User: The target is a probable zinc-binding domain-containing protein from Pseudomonadota.

Target sequence: MSKRRKQPNRLYVDHPRFGNEPILSGYQYSKEEIERAHWRYSSLEYFPETAIPANMDRQEYSIYPRSLYVDIVEHCEECHRAFIFFAKEQQYWFETLGFWIDAHCTRCCDCRRKDHEIKGMQRKYEALVSNSDRSEAESRELKQVALELYQLGYIHNIEKINRI

Starting binder sequence: SSEELKKRYERLKKEAAYLLEQIAEMQSSGSGSGEDLAKAIEKFKEVQKELNRTQEDMVDEVDF

Predicted structure:
Amino acid sequence: MSKRRKQPNRLYVDHPRFGNEPILSGYQYSKEEIERAHWRYSSLEYFPETAIPANMDRQEYSIYPRSLYVDIVEHCEECHRAFIFFAKEQQYWFETLGFWIDAHCTRCCDCRRKDHEIKGMQRKYEALVSNSDRSEAESRELKQVALELYQLGYIHNIEKINRI
Amino acid sequence: SSEELKKRYERLKKEAAYLLEQIAEMQSSGSGSGEDLAKAIEKFKEVQKELNRTQEDMVDEVDF
């Protein structure tokens, strides 16, 4: 059977809310207009046909707001795969969550999800290890999460596990 | 927790703003050593990195 290429929509790491392809906006902005909209855009790879107008009244900035958002191509600092920092994601960050306007996305969603899961395991470990009155089931749960953290390299000292 | 992340975010944002003011003062006045300016810029880059990661974590607490 012939080899099948991955579908084109797998070129970029998937975003669970916005997908893995540029989102065409239906607006027409020139490259010059987009690059005037925010100081960072002239040094970035982006999809001009994804640009959307921003609501600057909802943004948090000192001097320079963003007048447009645009789908930006980035490379994940951890896995180095290409991903998109979506214009609609920026709209959510800056107009709903109220992040400082110069914020930038540095990791793809796959690496962020894995890190979030690891941080969840670390919180569980800390809560269980501090409980001197652990049940037998809680002690098994603690050893299980501690072993996983050790295997992943977040616990370096095997004696922390042996004392369980 | 989202409350601990919010506190960390607010602290980092204030620190970044302070460092940016110090850098701007050194640059506009032409005073200060190049070593002092380089140290401030390096610290600002470190704070910005932590701020970006904290912002990602805050989003991930909501989305994940």

Expert: Every structure and every effect on binding described here comes from computational prediction, and none is measured.

User: The binder's Ala17, in helix 1, has no lasting contact with the target. After A17K, is the binder predicted to attach better?

Expert: Yes, it is predicted to attach better, and this design becomes the reference. Lys17 forms a salt bridge with the target's Glu60 and lies against its Trp100. The longer side chain probably spans a gap that alanine cannot.

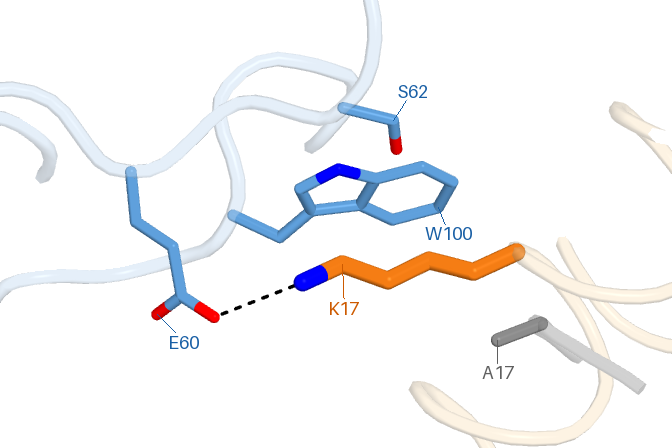
A17K with the target's Glu60, Ser62 and Trp100; in all close-ups, the old side chain is gray, the new one orange and the target's residues blue. Only one of the repeated predictions is pictured each time, with dashes for its possible hydrogen bonds; a bond that most other predictions lack is treated as absent in the text.

User: The binder's Val59, in helix 2, rests on the target's Trp93 and Phe99. Is the V59I variant a weaker or stronger partner in the predictions?

Expert: Weaker, it appears, so valine stays. Ile59 also touches the target's Leu97, but nearby contacts disappear, including the binder's Arg53 salt bridge to the target's Glu78. The extra bulk may nudge the helix out of place.

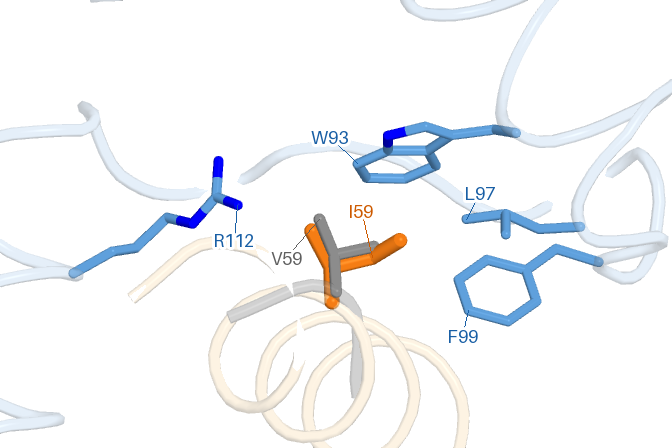
V59I with the target's Trp93, Leu97 and Phe99.

User: Near the end of helix 2, the binder's Asp63 forms a salt bridge with the target's Arg17. With D63Y, is predicted binding tightened or loosened?

Expert: Tightened, by the look of the model, making this the reference. Tyr63 nestles against the target's His15, Arg17 and Glu89, and hydrogen-bonds to its Glu89 and Trp93. A broad ring with a polar tip seems to suit this mixed surface better than a small acid does.

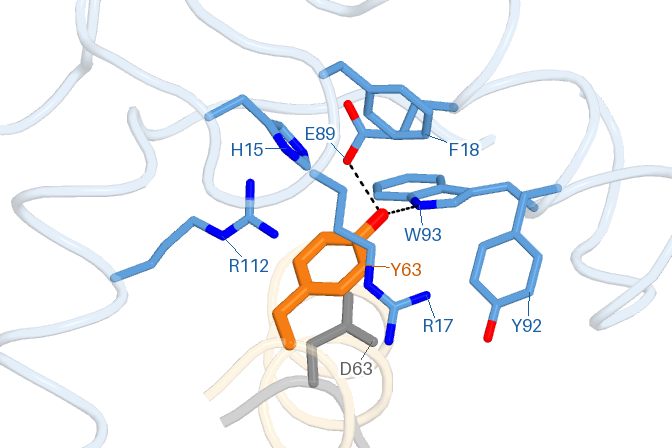
D63Y with the target's His15, Arg17, Glu89 and Trp93.

User: The binder's Glu56, in helix 2, hydrogen-bonds to the side chain and backbone of the target's Thr106, pairs with its Arg107 and leans on its Arg112. Should E56N bind worse than the reference?

Expert: Yes, it is predicted to bind worse, and is dropped. Asn56 only grazes the target's Trp93 and Arg112. Shorter and uncharged, it presumably cannot sustain glutamate's polar network.

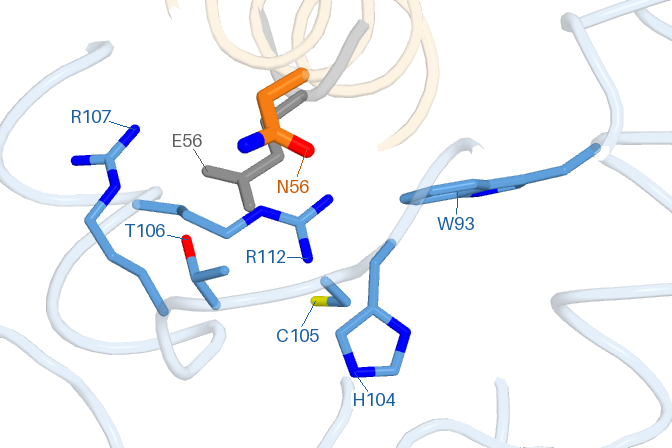
E56N with the target's Trp93, Thr106, Arg107 and Arg112.

User: In binder helix 2, Phe44 lies against the target's Trp100, and Gln48 brushes its Asp102. Is F44Y+Q48L likely to hurt the interaction?

Expert: No, it is predicted to help, and both substitutions enter the reference. Tyr44 hydrogen-bonds to the target's Trp100 and Asp102, and both new side chains sit against Asp102. The binder's Leu20 also shifts from the target's Trp100 to its Ile63 and Tyr64. The added hydroxyl is a plausible contributor, but the two substitutions' effects cannot be separated.

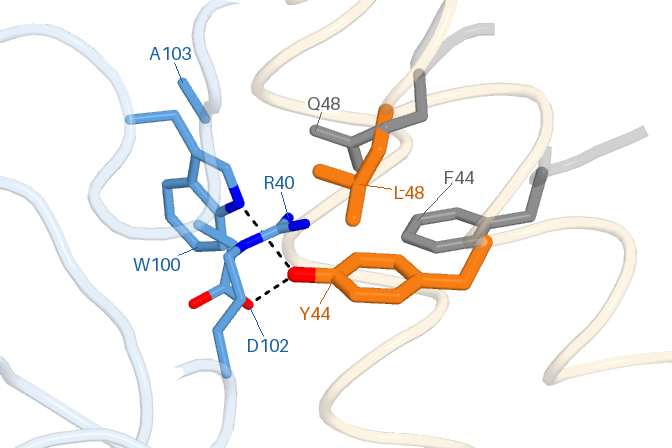
F44Y+Q48L with the target's Trp100 and Asp102.

User: The binder's Asn52, in helix 2, touches the target's His104 and Thr106 and hydrogen-bonds to the His104 backbone. How is predicted binding affected by N52D?

Expert: It isn't, really, so the reference stands. Asp52 keeps the same contacts, including the hydrogen bond. Shape seems to matter more than charge here.

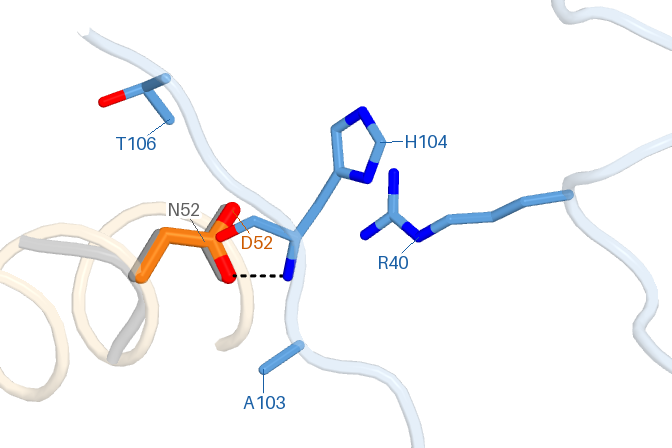
N52D with the target's His104 and Thr106.

User: The binder's Leu20, in helix 1, meets the target's Ile63 and Tyr64. After L20A, is the binder expected to attach better?

Expert: No, the prediction is about as before, and leucine stays. Ala20 merely skims the target's Ser62 and Trp100, which suggests that leucine's hydrophobic contacts contribute little.

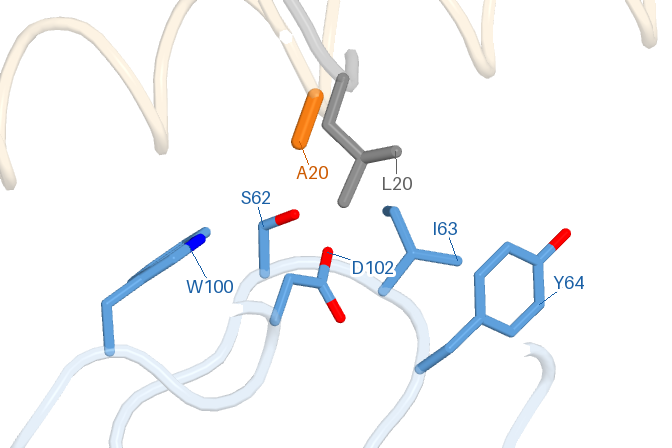
L20A with the target's Ser62, Ile63, Tyr64 and Trp100.

User: Back at the binder's Asn52, beside the target's His104 and Thr106, does N52H make a weaker or stronger predicted partner?

Expert: Weaker, it appears, so it is set aside. His52 touches the target's Ala103 and Thr106 and hydrogen-bonds to the backbone of its Asp102 instead of His104. Several helix 1 contacts also vanish, so accommodating the ring may shift the binder.

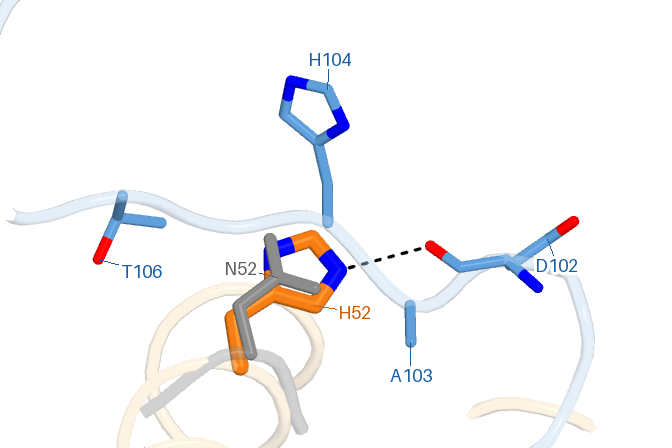
N52H with the target's Asp102, Ala103, His104 and Thr106.

User: The binder's Tyr44 hydrogen-bonds to the target's Trp100 and Asp102. With Y44I, is modelled binding tightened or loosened?

Expert: Greatly loosened in the model, so tyrosine stays. Ile44 keeps no consistent hold on the target, and the binder's Leu20 leaves the target's Ile63 and Tyr64. Isoleucine probably lacks the reach to anchor this region, and its side chain cannot hydrogen-bond.

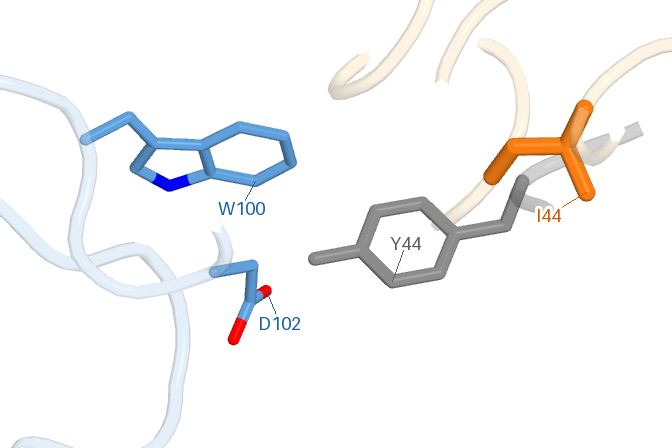
Y44I with the target's Trp100 and Asp102.

User: The binder's Tyr9, in helix 1, rests on the target's Phe99 and hydrogen-bonds to the backbone at its Gly98 and Trp100. Should Y9F bind worse than the reference?

Expert: No, it is predicted to bind better, and becomes the reference. Phe9 keeps the contact with the target's Phe99 but gives up the hydrogen bonds. The contacts alone don't explain the gain; perhaps those bonds do not repay the cost of taking the hydroxyl out of water.

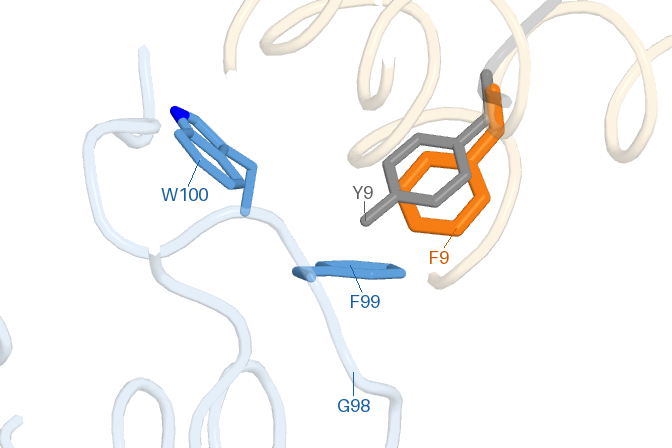
Y9F with the target's Gly98, Phe99 and Trp100.

User: The binder's Glu61, in helix 2, forms a salt bridge with the target's Arg123. Is E61I likely to hurt the interaction?

Expert: No, the predicted interaction stays about the same, and glutamate is kept. Ile61 just brushes the target's His116, while the binder's Arg53 pairs with the target's Glu78. The lost salt bridge may be worth little, or the new one may compensate.

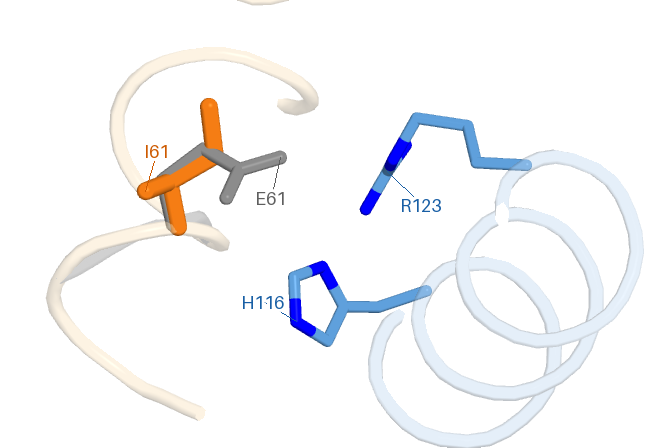
E61I with the target's His116 and Arg123.

User: The binder's Asn52 still holds the backbone of the target's His104. How is predicted binding affected by N52W?

Expert: Very negatively, so asparagine stays. Trp52 lies across the target's Ala103, His104 and Thr106 but loses that hydrogen bond. Histidine loses it too, whereas aspartate keeps it, suggesting that this spot suits a compact polar side chain.

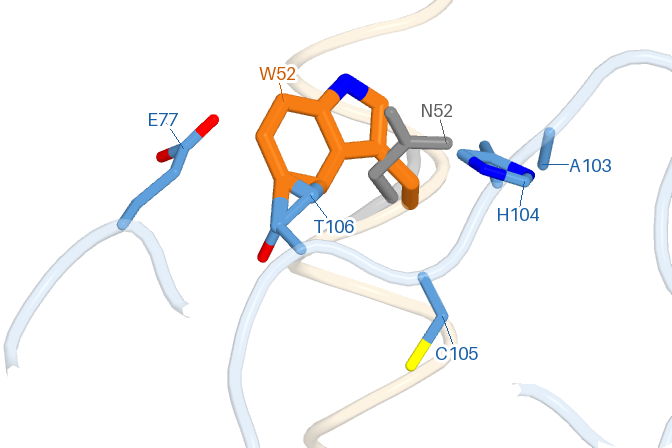
N52W with the target's Ala103, His104 and Thr106.

User: The binder's terminal Phe64, just beyond helix 2, contacts the target's Pro16, Cys109, Arg112, Arg113 and His116. After F64Y, is the binder predicted to attach better?

Expert: No, it is expected to attach about as before, leaving the reference unchanged. Tyr64 hydrogen-bonds to the backbone of the target's Cys109 and stays against its Arg113 and His116, but loses the other ring contacts. The gain and losses may cancel.

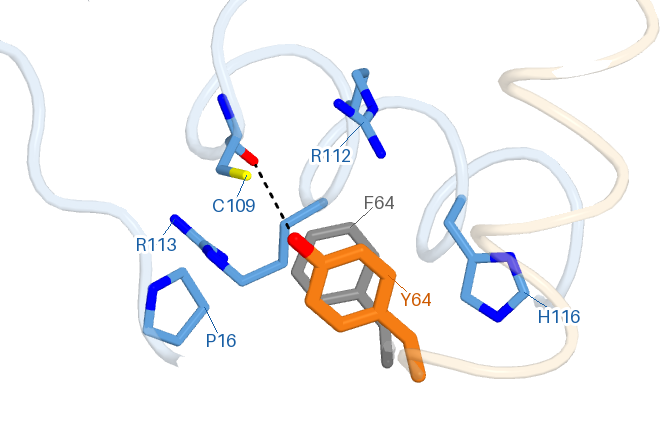
F64Y with the target's Pro16, Cys109, Arg112, Arg113 and His116.

User: The binder's Glu56 engages the target's Thr106, Arg107 and Arg112. Is E56L a weaker or stronger partner in the predictions?

Expert: Weaker, it appears, so glutamate remains. Leu56 settles against the target's Trp93 and Arg112, without the hydrogen bonds or salt bridge. Since asparagine also falls short, the position probably needs glutamate's charge and reach.

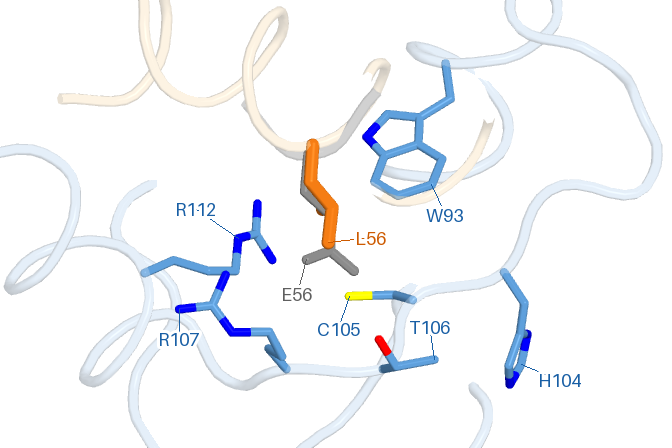
E56L with the target's Trp93, Thr106, Arg107 and Arg112.

User: The binder's Phe9 sits against the target's Phe99. With F9A, is predicted binding tightened or loosened?

Expert: Loosened, going by the model, so phenylalanine stays. Ala9 no longer reliably reaches the target, and the binder's Tyr44 and Asn52 lose some packing too. Together with Y9F, this suggests that the ring is the useful part here.

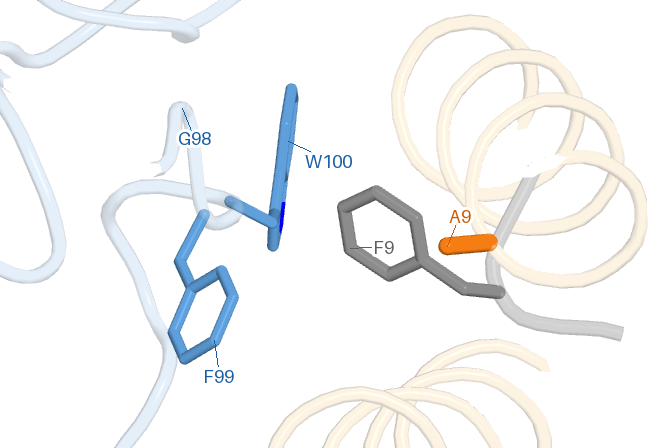
F9A with the target's Gly98, Phe99 and Trp100.

User: In binder helix 1, Ala16 touches the target's Trp100 and Leu20 its Ile63. Should A16E+L20Y bind worse than the reference?

Expert: Yes, far worse in the prediction, and neither is kept. Glu16 hydrogen-bonds to the target's Ser62 and Tyr20 still meets its Ile63. However, the binder's Lys13, Lys17 and Tyr44 lose contacts with the target's Trp100, though binder Leu48 gains one. The larger side chains may disrupt the fit around that tryptophan, but neither can be blamed individually.

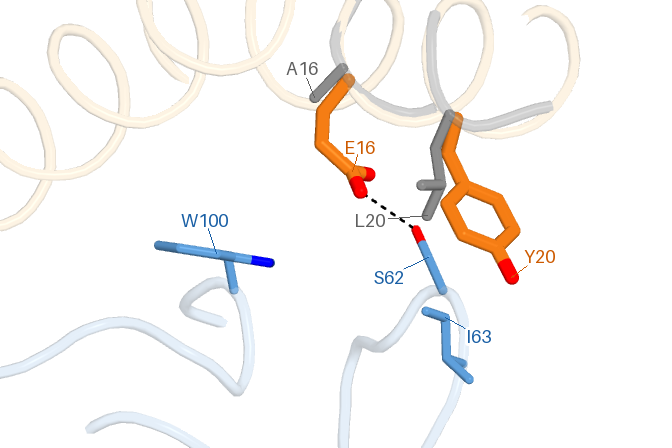
A16E+L20Y with the target's Ser62, Ile63 and Trp100, the old binder laid onto the new pose.

User: The binder's Asp60, in helix 2, lies against the target's Arg112 and forms a salt bridge with it. Is D60S likely to hurt the interaction?

Expert: No, the interaction is predicted to stay much the same, so the reference holds. Ser60 touches the target's His116 instead, and the salt bridge seems dispensable.

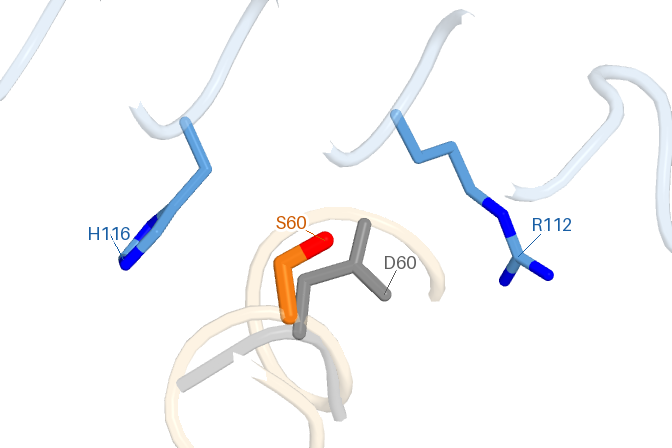
D60S with the target's Arg112 and His116.

User: Which design is best overall, and what does this target want from a binder?

Expert: The best carries Y9F+A17K+F44Y+Q48L+D63Y. It is predicted to bind far better than the starting design, with a confidently modelled interface.

Final binder sequence: SSEELKKRFERLKKEAKYLLEQIAEMQSSGSGSGEDLAKAIEKYKEVLKELNRTQEDMVDEVYF

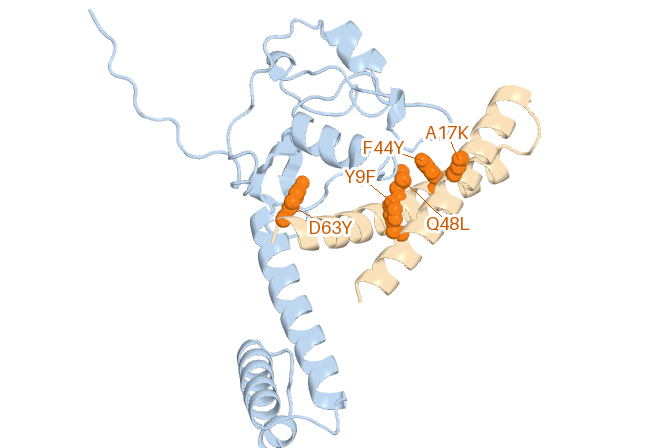
The final complex, with the target pale blue, the binder pale orange and the side chains that differ from the start as orange spheres.

The predictions favor a binder that surrounds the target's Phe99 and Trp100. That means phenylalanine at binder position 9, valine at 59 and lysine at 17, which in the final model lies against the target's Ser62 and Trp100 without its earlier salt bridge. They also favor tyrosines that both pack and hydrogen-bond: binder Tyr44, accompanied by Leu48, at the target's Trp100 and Asp102, and binder Tyr63 at its Glu89 and Trp93.

Along the target's His104 to Arg107, they favor asparagine or aspartate at binder position 52 and glutamate at 56. Binder position 64 accepts phenylalanine or tyrosine, while Leu20 and the salt bridges from binder positions 60 and 61 each appear expendable.

On the binder, the predictions argue against rings at 52, extra bulk at 59, removing the rings at 9 or 44, trading Glu56 for a shorter, uncharged side chain, and enlarging 16 and 20 together.